Student: The target is an archaeal zinc-binding protein: MVRNVNENSQKENEKEILLVSCSGASNTGTLSDCVVRELVNENPKKYKLLCLPALALGRKNAMESLKNASHIIVLDGCAMKCATQILQEKGRSPDVSIELAKDCGIKKNMIPTCEKEDVKKIKELVKRATENW

The starting antibody Fv is: VH: QVQLVQSGAEVKKPGSSVKVSCKAFGGNFSLLSISWVRQAPGQGLEWMGRIAVYFDRTNYAQKFQGRVTLIADKSTNTAYMELSSLRSEDTAVYYCAGYNPLPPPRNLPIWGQGTMVTVSS VL: DIQMTQSPSSLSASVGDRVTITCRASQGIGKNLAWYQQKPEKAPKSLIYAASNLASGVPSRFSGSGSGTDFTLTISSLQPEDFATYYCQQTFGERLTFGGGTKVEIK

In silico complex, binder last:
């Protein structure tokens, strides 16, 4: 009987990195969303996007993604760290937590735009944070 | 673990400028957020500003806006604080404090030893 | 800017005493508050970040609590090396601010 591709796919996914963004209404919330989506699009075998509202509601698929992830990276737009708080309420702390307004020196405003140079730099920062994973 | 070593004490005349250095050893300077904090004799701590080195972005306290300039030189792993138009009230110990947002270690500021700047006629 | 009101400005205590220092923010800051210890002629030392997390190497007799606007630093049993000045700092805004400090003196 053919031993299956599923076992190899499970081994290939052992280093799956779960990306979580606050995706709030501010410029920095928007930036968090842009960064995580670009990372997933670049490397969908390595990065998986978490649906944060589904996690907050305790939806089965979101909870399973949280349980199965080898590592979790959270990008919060501001000091309220809403995405981090939701994760912690569901029993998991992030392995990397980046607060974009503070860590990138961005003045927060309510204009939902993604500056391309900031996206590029934050993506590189995430890659540096995960070099030894 | 990163260590921050600051330049030596300075005596300055009113109206001049001072440039204090803060050199990082044993860490990722480019990933640091570096705050500058001063303390006048017998007084509390006063935050002056911050530079996110990786992004080359600054935030200044309102009181110092227009007089302070924060610089990071990645080639020498050195941050600088320049304060212009000095007055006697600027006599203080000036500290740099580094924060790395990435683990490990995370969320723990490391302080330089301080630099005494004396402004007198 | 977010103002930080720290009290008391000074206190006298004996070794073994329980010491409580408070810090109030002019607006809600979540848990974005740090505590520092400073001894005379020395750089400040980080004690607590995110309101309640002890920095590495800080003795367990130190604890922090609070969220929103009201925060507390507690030393459960004061030791001789704990006589120092303590500062809170809000880390919520783009412009950071310190409390005025609390000097803990030997009685």
């Amino acid at each position: 009987m053919v031993r299956n591709v599923n076992e190899n796919s499970q081994k290939e996914n052992e280093k799956e990195i779960l990306l979580v963004s606050c995706s709030g209404a501010s410029n920095t919330g928007t930036l968090s969303d842009c960064v995580v989506r670009e990372l997933v699009n670049e490397n969908p075998k390595k990065y998986k996007l978490l649906c944060l509202p589904a996690l907050a509601l305790g939806r089965k698929n979101a909870m399973e993604s949280l349980k199965n992830a080898s590592h979790i990276i959270v990008l919060d737009g501001c000091a309220m760290k809403c995405a981090t708080q939701i994760l912690q309420e569901k029993g998991r702390s992030p392995d990397v937590s980046i607060e974009l307004a503070k860590d990138c020196g961005i003045k927060k405003n309510m204009i939902p735009t993604c500056e391309k140079e900031d996206v590029k730099k934050i993506k590189e920062l995430v890659k540096r944070a995960t070099e030894n994973w | 673990q990163v260590q921050l070593v600051q330049s030596g004490a300075e005596v300055k005349k009113p109206g001049s400028s001072v440039k204090v250095s803060c050199k990082a050893f044993g860490g990722n300077f480019s990933l640091l957020s570096i705050s500058w904090v001063r303390q006048a004799p017998g007084q509390g701590l006063e935050w002056m500003g911050r530079i996110a080195v990786y992004f080359d972005r600054t935030n200044y306290a309102q009181k110092f806006q227009g007089r302070v300039t924060l610089i990071a030189d990645k080639s020498t792993n050195t941050a600088y604080m320049e304060l212009s138009s000095l007055r006697s009230e600027d006599t203080a110990v000036y500290y740099c404090a580094g924060y790395n947002p990435l683990p490990p270690p995370r969320n723990l500021p490391i302080w330089g030893q301080g630099t005494m700047v004396t402004v007198s006629s | 800017d977010i103002q930080m009101t720290q009290s008391p400005s000074s206190l006298s205590a004996s070794v073994g005493d329980r010491v409580t220092i408070t810090c109030r923010a002019s607006q809600g800051i979540g848990k974005n508050l740090a505590w520092y210890q400073q001894k005379p002629e020395k750089a400040p030392k980080s004690l607590i970040y995110a309101a309640s997390n002890l920095a590495s190497g800080v003795p367990s007799r130190f604890s922090g609590s609070g969220s929103g606007t009201d925060f507390t630093l507690t030393i459960s049993s004061l030791q001789p090396e704990d006589f120092a000045t303590y500062y809170c700092q809000q880390t919520f805004g783009e412009r950071l601010t310190f409390g005025g400090g609390t000097k803990v003196e030997i009685k």

How does it sit?

Tutor: Every structure and binding effect here comes from computation, not measurement. Numbering is sequential along each chain. In CDR-H2, VH Arg50, Tyr54, Phe55 and Arg57 meet the target around Lys102–Gly105 and the helix running through Asp118–Leu125. In CDR-H3, VH Pro101, Leu102 and Pro103 reach target Asp103, Val96, Ile98, Leu125 and Ala129. VL touches target Ala79, Met80 and Lys107. This design is our first reference.

Student: Is VH p.Ala52Asp/p.Tyr54Ile/p.Phe55Tyr/p.Pro101Leu bad news for binding?

Tutor: Yes, predicted binding suffers badly, and no reliable pose emerges. In the reference, VH Ala52 grazes target Asp103, and VH Phe55 lies against Cys104, Ile122 and Leu125. A new acid near Asp103 or a hydroxyl in that greasy patch could be costly, but four simultaneous swaps leave the cause open.

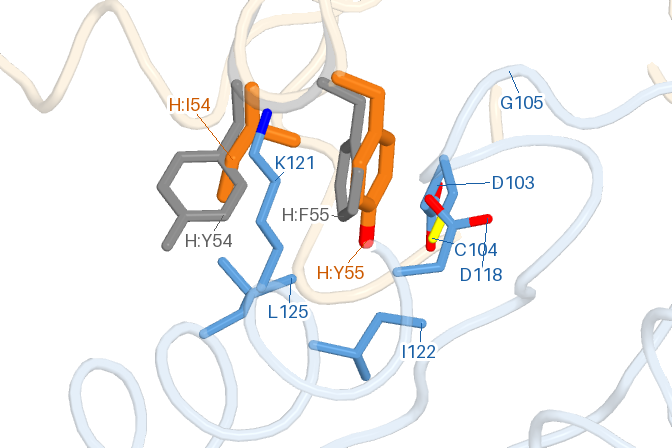
VH p.Tyr54Ile/p.Phe55Tyr overlaid on the reference pose near target Cys104, Lys121 and Ile122, with old side chains gray, new ones orange and target residues blue. The close-ups each come from a single predicted structure, whose polar contacts are dashed; some don't hold up in repeat predictions, and the text doesn't count them.

Student: How does VH p.Phe55Glu look for binding?

Tutor: Very poor; predicted binding deteriorates sharply, leaving no trustworthy pose. The ring rests on target Asp103, Cys104, Lys121, Ile122 and Leu125. Glutamate probably fails because it puts a water-loving charge on a largely nonpolar surface, next to another acid.

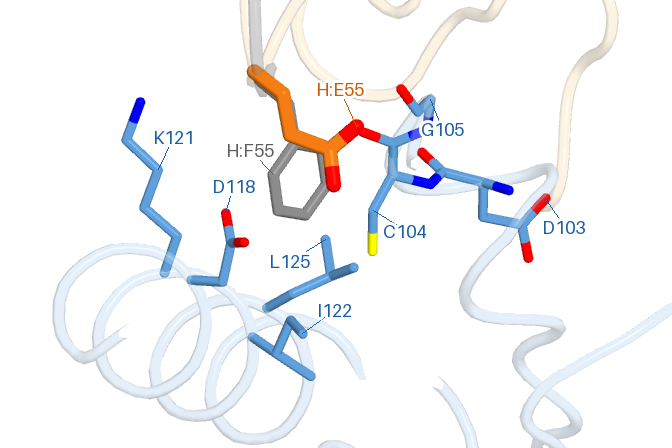
VH p.Phe55Glu overlaid on the reference pose, with target Asp103, Cys104, Ile122 and Leu125.

Student: What's VH p.Arg57Tyr likely to do to binding?

Tutor: Likely diminish it greatly. The arginine forms a salt bridge with target Asp118 and hydrogen-bonds to the Cys104 backbone. Tyrosine cannot replace that charge pairing, which may be why the prediction settles on no dependable pose.

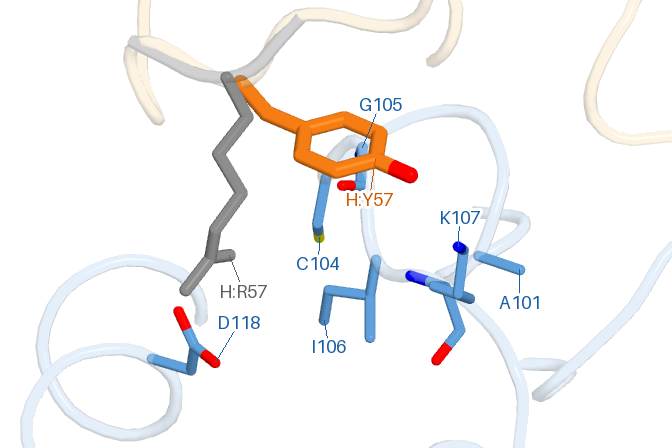
VH p.Arg57Tyr overlaid on the reference pose, with target Cys104, Gly105 and Asp118.

Student: Is VH p.Arg50Leu/p.Tyr54Arg/p.Pro101Phe with VL p.Phe92Tyr harmful or helpful to the complex?

Tutor: Very harmful, in the prediction, and the pose becomes uncertain. VH Leu50 cannot make arginine's hydrogen bond to the target Lys102 backbone, and VH Arg54 would bring positive charge toward target Lys121. The other swaps alter side chains resting on target Asp103, Ala79 and Met80, so no single culprit stands out.

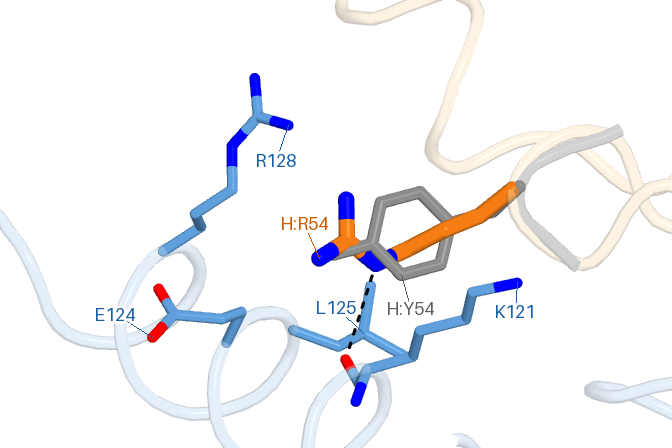
VH p.Tyr54Arg beside target Lys121, Glu124, Leu125 and Arg128.

Student: Does VH p.Arg57Leu make this a better or a worse binder?

Tutor: A worse one, as modelled. Leucine still touches target Gly105 but loses the Asp118 salt bridge and the Cys104 hydrogen bond. The pose shifts: VL Thr91 gains a backbone hydrogen bond to target Lys102, while VH Tyr54 loses its bond to Glu124 and VH Phe55 leaves Ile122. Both uncharged replacements do worse, suggesting that the charge helps anchor CDR-H2.

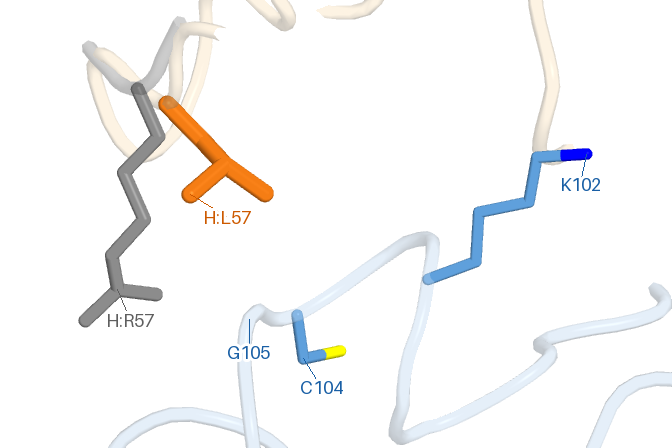
VH p.Arg57Leu with the old binder overlaid on the new pose, near target Lys102, Cys104 and Gly105.

Student: Is VH p.Tyr54Leu bad news for binding?

Tutor: No, predicted binding rises, and this becomes the reference. Leucine gives up the hydrogen bond to target Glu124 but still lies against Lys121, with a backbone hydrogen bond to it. VH Ala52, Arg57 and Leu102 gain packing on target Cys104, Ile106 and Arg128 respectively, although VH Phe55 loses Leu125 and VH Arg57 loses its Cys104 bond. Perhaps the smaller side chain lets the loops settle more snugly.

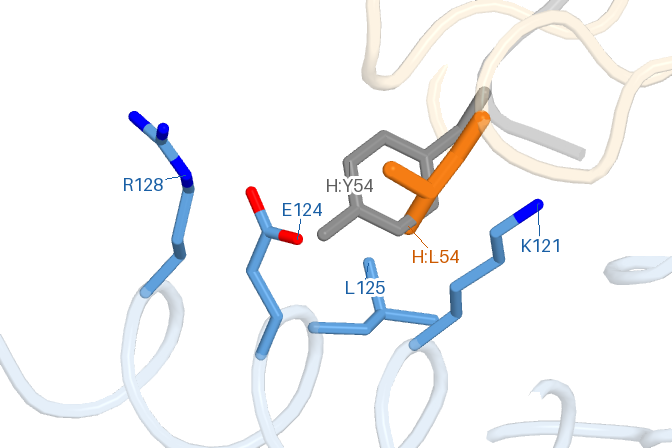
VH p.Tyr54Leu beside target Lys121, Glu124 and Leu125.

Student: How does VH p.Leu31Asp look?

Tutor: Promising: computed binding improves, so the swap joins the reference. In CDR-H1, leucine merely leans on target Arg128. Aspartate keeps that contact, adds a salt bridge to it and also touches Leu125. The charge pairing plausibly outweighs VH Leu102 losing touch with target Ile98.

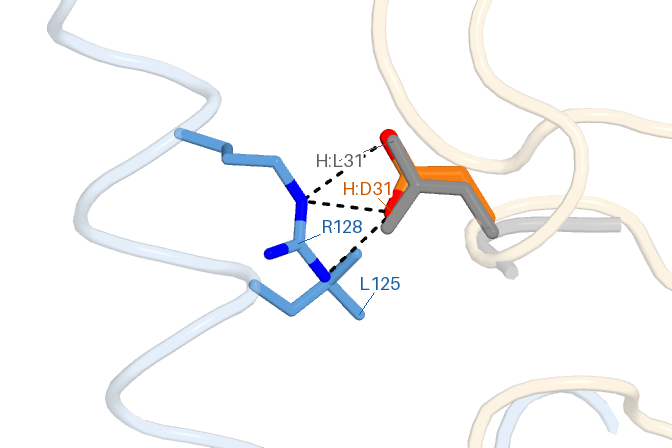
VH p.Leu31Asp beside target Leu125 and Arg128.

Student: What's VL p.Gly30Asn likely to do?

Tutor: Likely nothing much to binding, so the reference stands. This CDR-L1 glycine has no consistent contact, and asparagine only brushes target Ala79, Met80 and Gln85, apparently too lightly to matter.

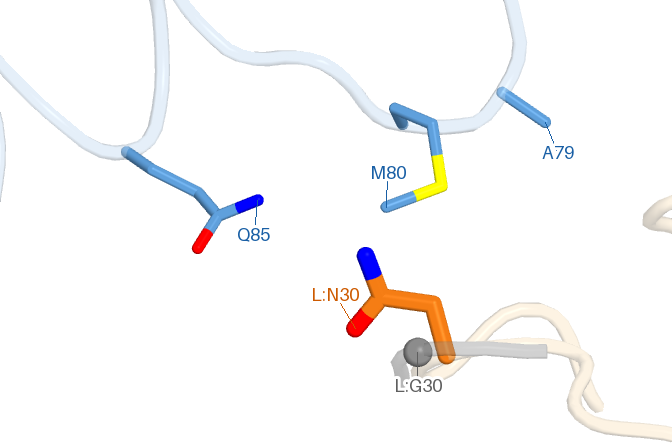
VL p.Gly30Asn near target Ala79, Met80 and Gln85.

Student: Is VH p.Leu54Ile/p.Phe55Tyr/p.Tyr99Pro with VL p.Phe92Gly harmful or helpful?

Tutor: Predicted to be very harmful, with no convincing pose. Glycine removes the VL ring that covers target Ala79 and Met80, and proline may reshape CDR-H3 near target Lys102 and Asp103. VH Ile54 and Tyr55 again appear together in a design that fares badly, but neither is tested alone.

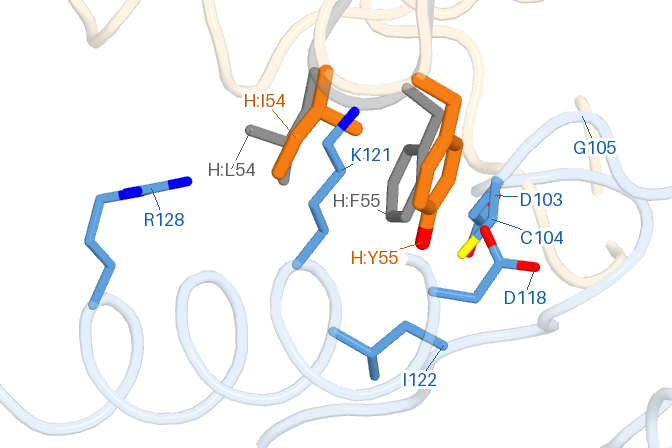
VH p.Leu54Ile/p.Phe55Tyr overlaid on the reference pose, with target Cys104, Lys121 and Ile122.

Student: Does VH p.Leu102Thr/p.Pro103Thr with VL p.Asn32Asp/p.Leu96Asp make a better or a worse binder?

Tutor: A better one by prediction, and all four swaps enter the reference. VL Asp32 trades a hydrogen bond to the target Ala79 backbone for a salt bridge with Lys81, though it sits near the like-charged Glu99. VL Asp96, in CDR-L3, pairs with target Lys102 where leucine had no lasting contact. VH Thr102 keeps target Leu125 and Ala129, drops Arg128 and picks up Val96 and Ile98, while VH Thr103 loses proline's contact with Val96. VH Tyr99 also gains a hydrogen bond to target Asp103. The two salt bridges are an attractive explanation, but the credit belongs to the set.

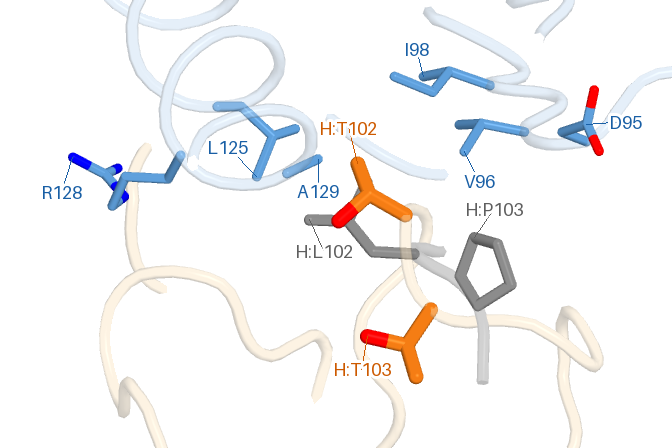
VH p.Leu102Thr/p.Pro103Thr near target Val96, Ile98, Leu125 and Ala129.

Student: Is VH p.Leu54Tyr/p.Phe55Arg/p.Arg57Tyr/p.Pro101His bad news?

Tutor: Yes, modelled binding suffers heavily. The pose moves, and VH Arg55 pairs with target Glu117 and Asp118, abandoning phenylalanine's place on Cys104, Lys121 and Ile122. VH Tyr57 loses the Asp118 salt bridge, while VH Tyr54 and His101 hydrogen-bond to target Asp118 and Asp103 respectively. These new polar contacts seemingly cannot make up for the disrupted CDR-H2 arrangement, though the swaps cannot be judged separately.

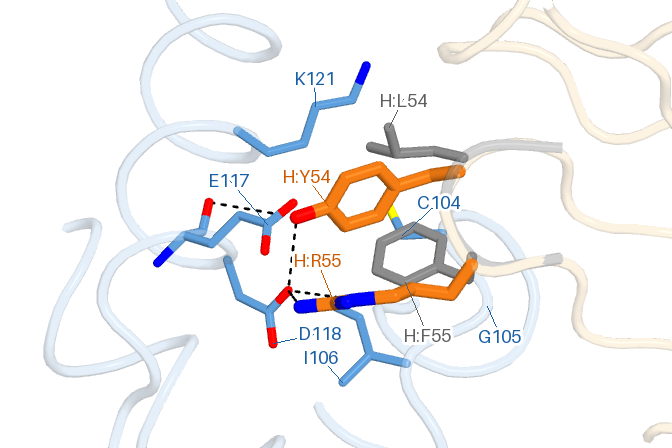
VH p.Leu54Tyr/p.Phe55Arg with the old binder overlaid on the new pose, near target Cys104, Glu117, Asp118 and Lys121.

Student: How does VH p.Asn28Ile/p.Ser30Ile/p.Asn107Lys with VL p.Gly93Ser look?

Tutor: Unremarkable, with predicted binding about unchanged, so none is kept. Both CDR-H1 isoleucines only skim target Arg128. VH Lys107, in CDR-H3, forms new salt bridges with target Glu99 and Asp103, and VL Ser93 gains a backbone hydrogen bond to target Lys102. The contacts don't explain why no benefit follows.

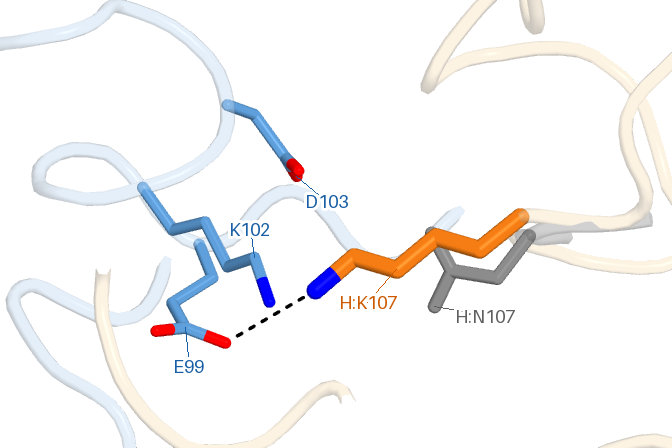
VH p.Asn107Lys near target Glu99, Lys102 and Asp103.

Student: What's VH p.Asn28Leu likely to do?

Tutor: Likely little to binding, and the reference stays. Asparagine hardly reaches target Arg128, and leucine holds no steady contact. Small gains elsewhere, such as VH Leu54 touching target Leu125, bring no clear advantage. This position seems peripheral.

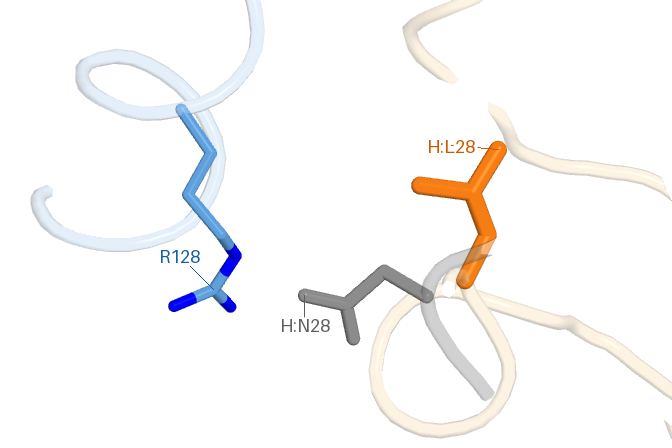
VH p.Asn28Leu near target Arg128.

Student: Is VL p.Thr91Gln harmful or helpful?

Tutor: Neither; it is predicted to be roughly neutral and is not carried forward. This CDR-L3 position makes a backbone hydrogen bond to target Lys102 with either residue, which probably explains the tolerance. VL Asp32 no longer lies close to target Glu99, without evident benefit.

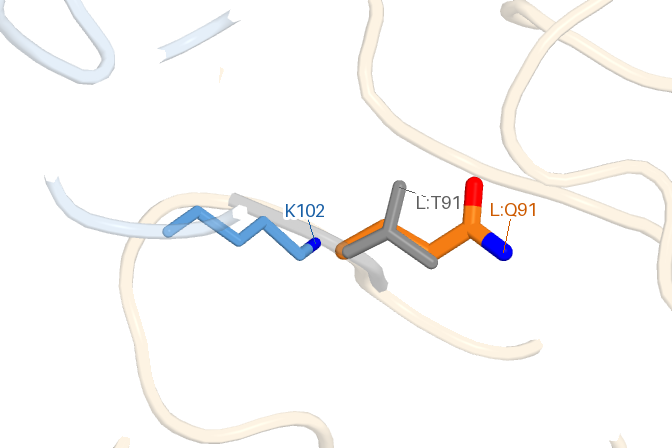
VL p.Thr91Gln beside target Lys102.

Student: Does VH p.Phe55Met make a better or a worse binder?

Tutor: Neither; computed binding stays comparable, and phenylalanine remains. Methionine covers the same target Cys104, Lys121 and Ile122, and also touches Asp118. Set against glutamate, this suggests the site needs nonpolar bulk but not necessarily a ring.

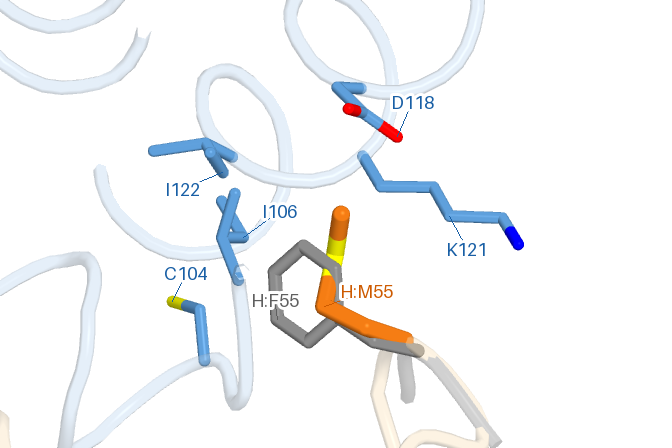
VH p.Phe55Met beside target Cys104, Asp118, Lys121 and Ile122.

Student: Which design comes out best overall?

Tutor: The one carrying VH p.Leu31Asp/p.Tyr54Leu/p.Leu102Thr/p.Pro103Thr and VL p.Asn32Asp/p.Leu96Asp. It is predicted to bind far better than the start, with a confidently modelled interface.

Its sequence is: VH: QVQLVQSGAEVKKPGSSVKVSCKAFGGNFSDLSISWVRQAPGQGLEWMGRIAVLFDRTNYAQKFQGRVTLIADKSTNTAYMELSSLRSEDTAVYYCAGYNPTTPPRNLPIWGQGTMVTVSS VL: DIQMTQSPSSLSASVGDRVTITCRASQGIGKDLAWYQQKPEKAPKSLIYAASNLASGVPSRFSGSGSGTDFTLTISSLQPEDFATYYCQQTFGERDTFGGGTKVEIK

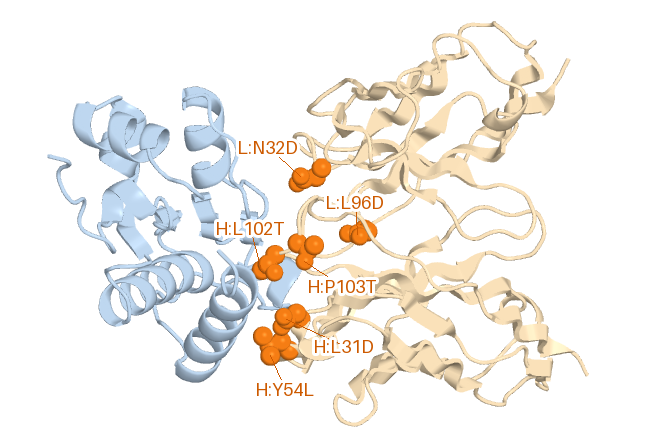
The whole final complex, with the target pale blue, the binder pale orange and side chains that differ from the start as orange spheres.

Student: So what does this target want from a binder?

Tutor: The predictions favor a nonpolar center bordered by matched charges. In CDR-H2, that means phenylalanine or methionine at VH 55 against target Cys104 and Ile122, leucine over tyrosine at VH 54 against Lys121, and arginine at VH 57 for Asp118. Aspartate at VH 31 suits target Arg128. As a set, aspartates at VL 32 and 96 facing target Lys81 and Lys102 are favored together with threonines at VH 102 and 103, the first of which covers target Val96, Ile98, Leu125 and Ala129.

The swaps tried at VH 28, VL 30 and VL 91 make little difference, and extra salt bridges do not guarantee a gain. The predictions argue against putting charge at VH 55, removing it from VH 57, or rebuilding several CDR-H2 contacts at once.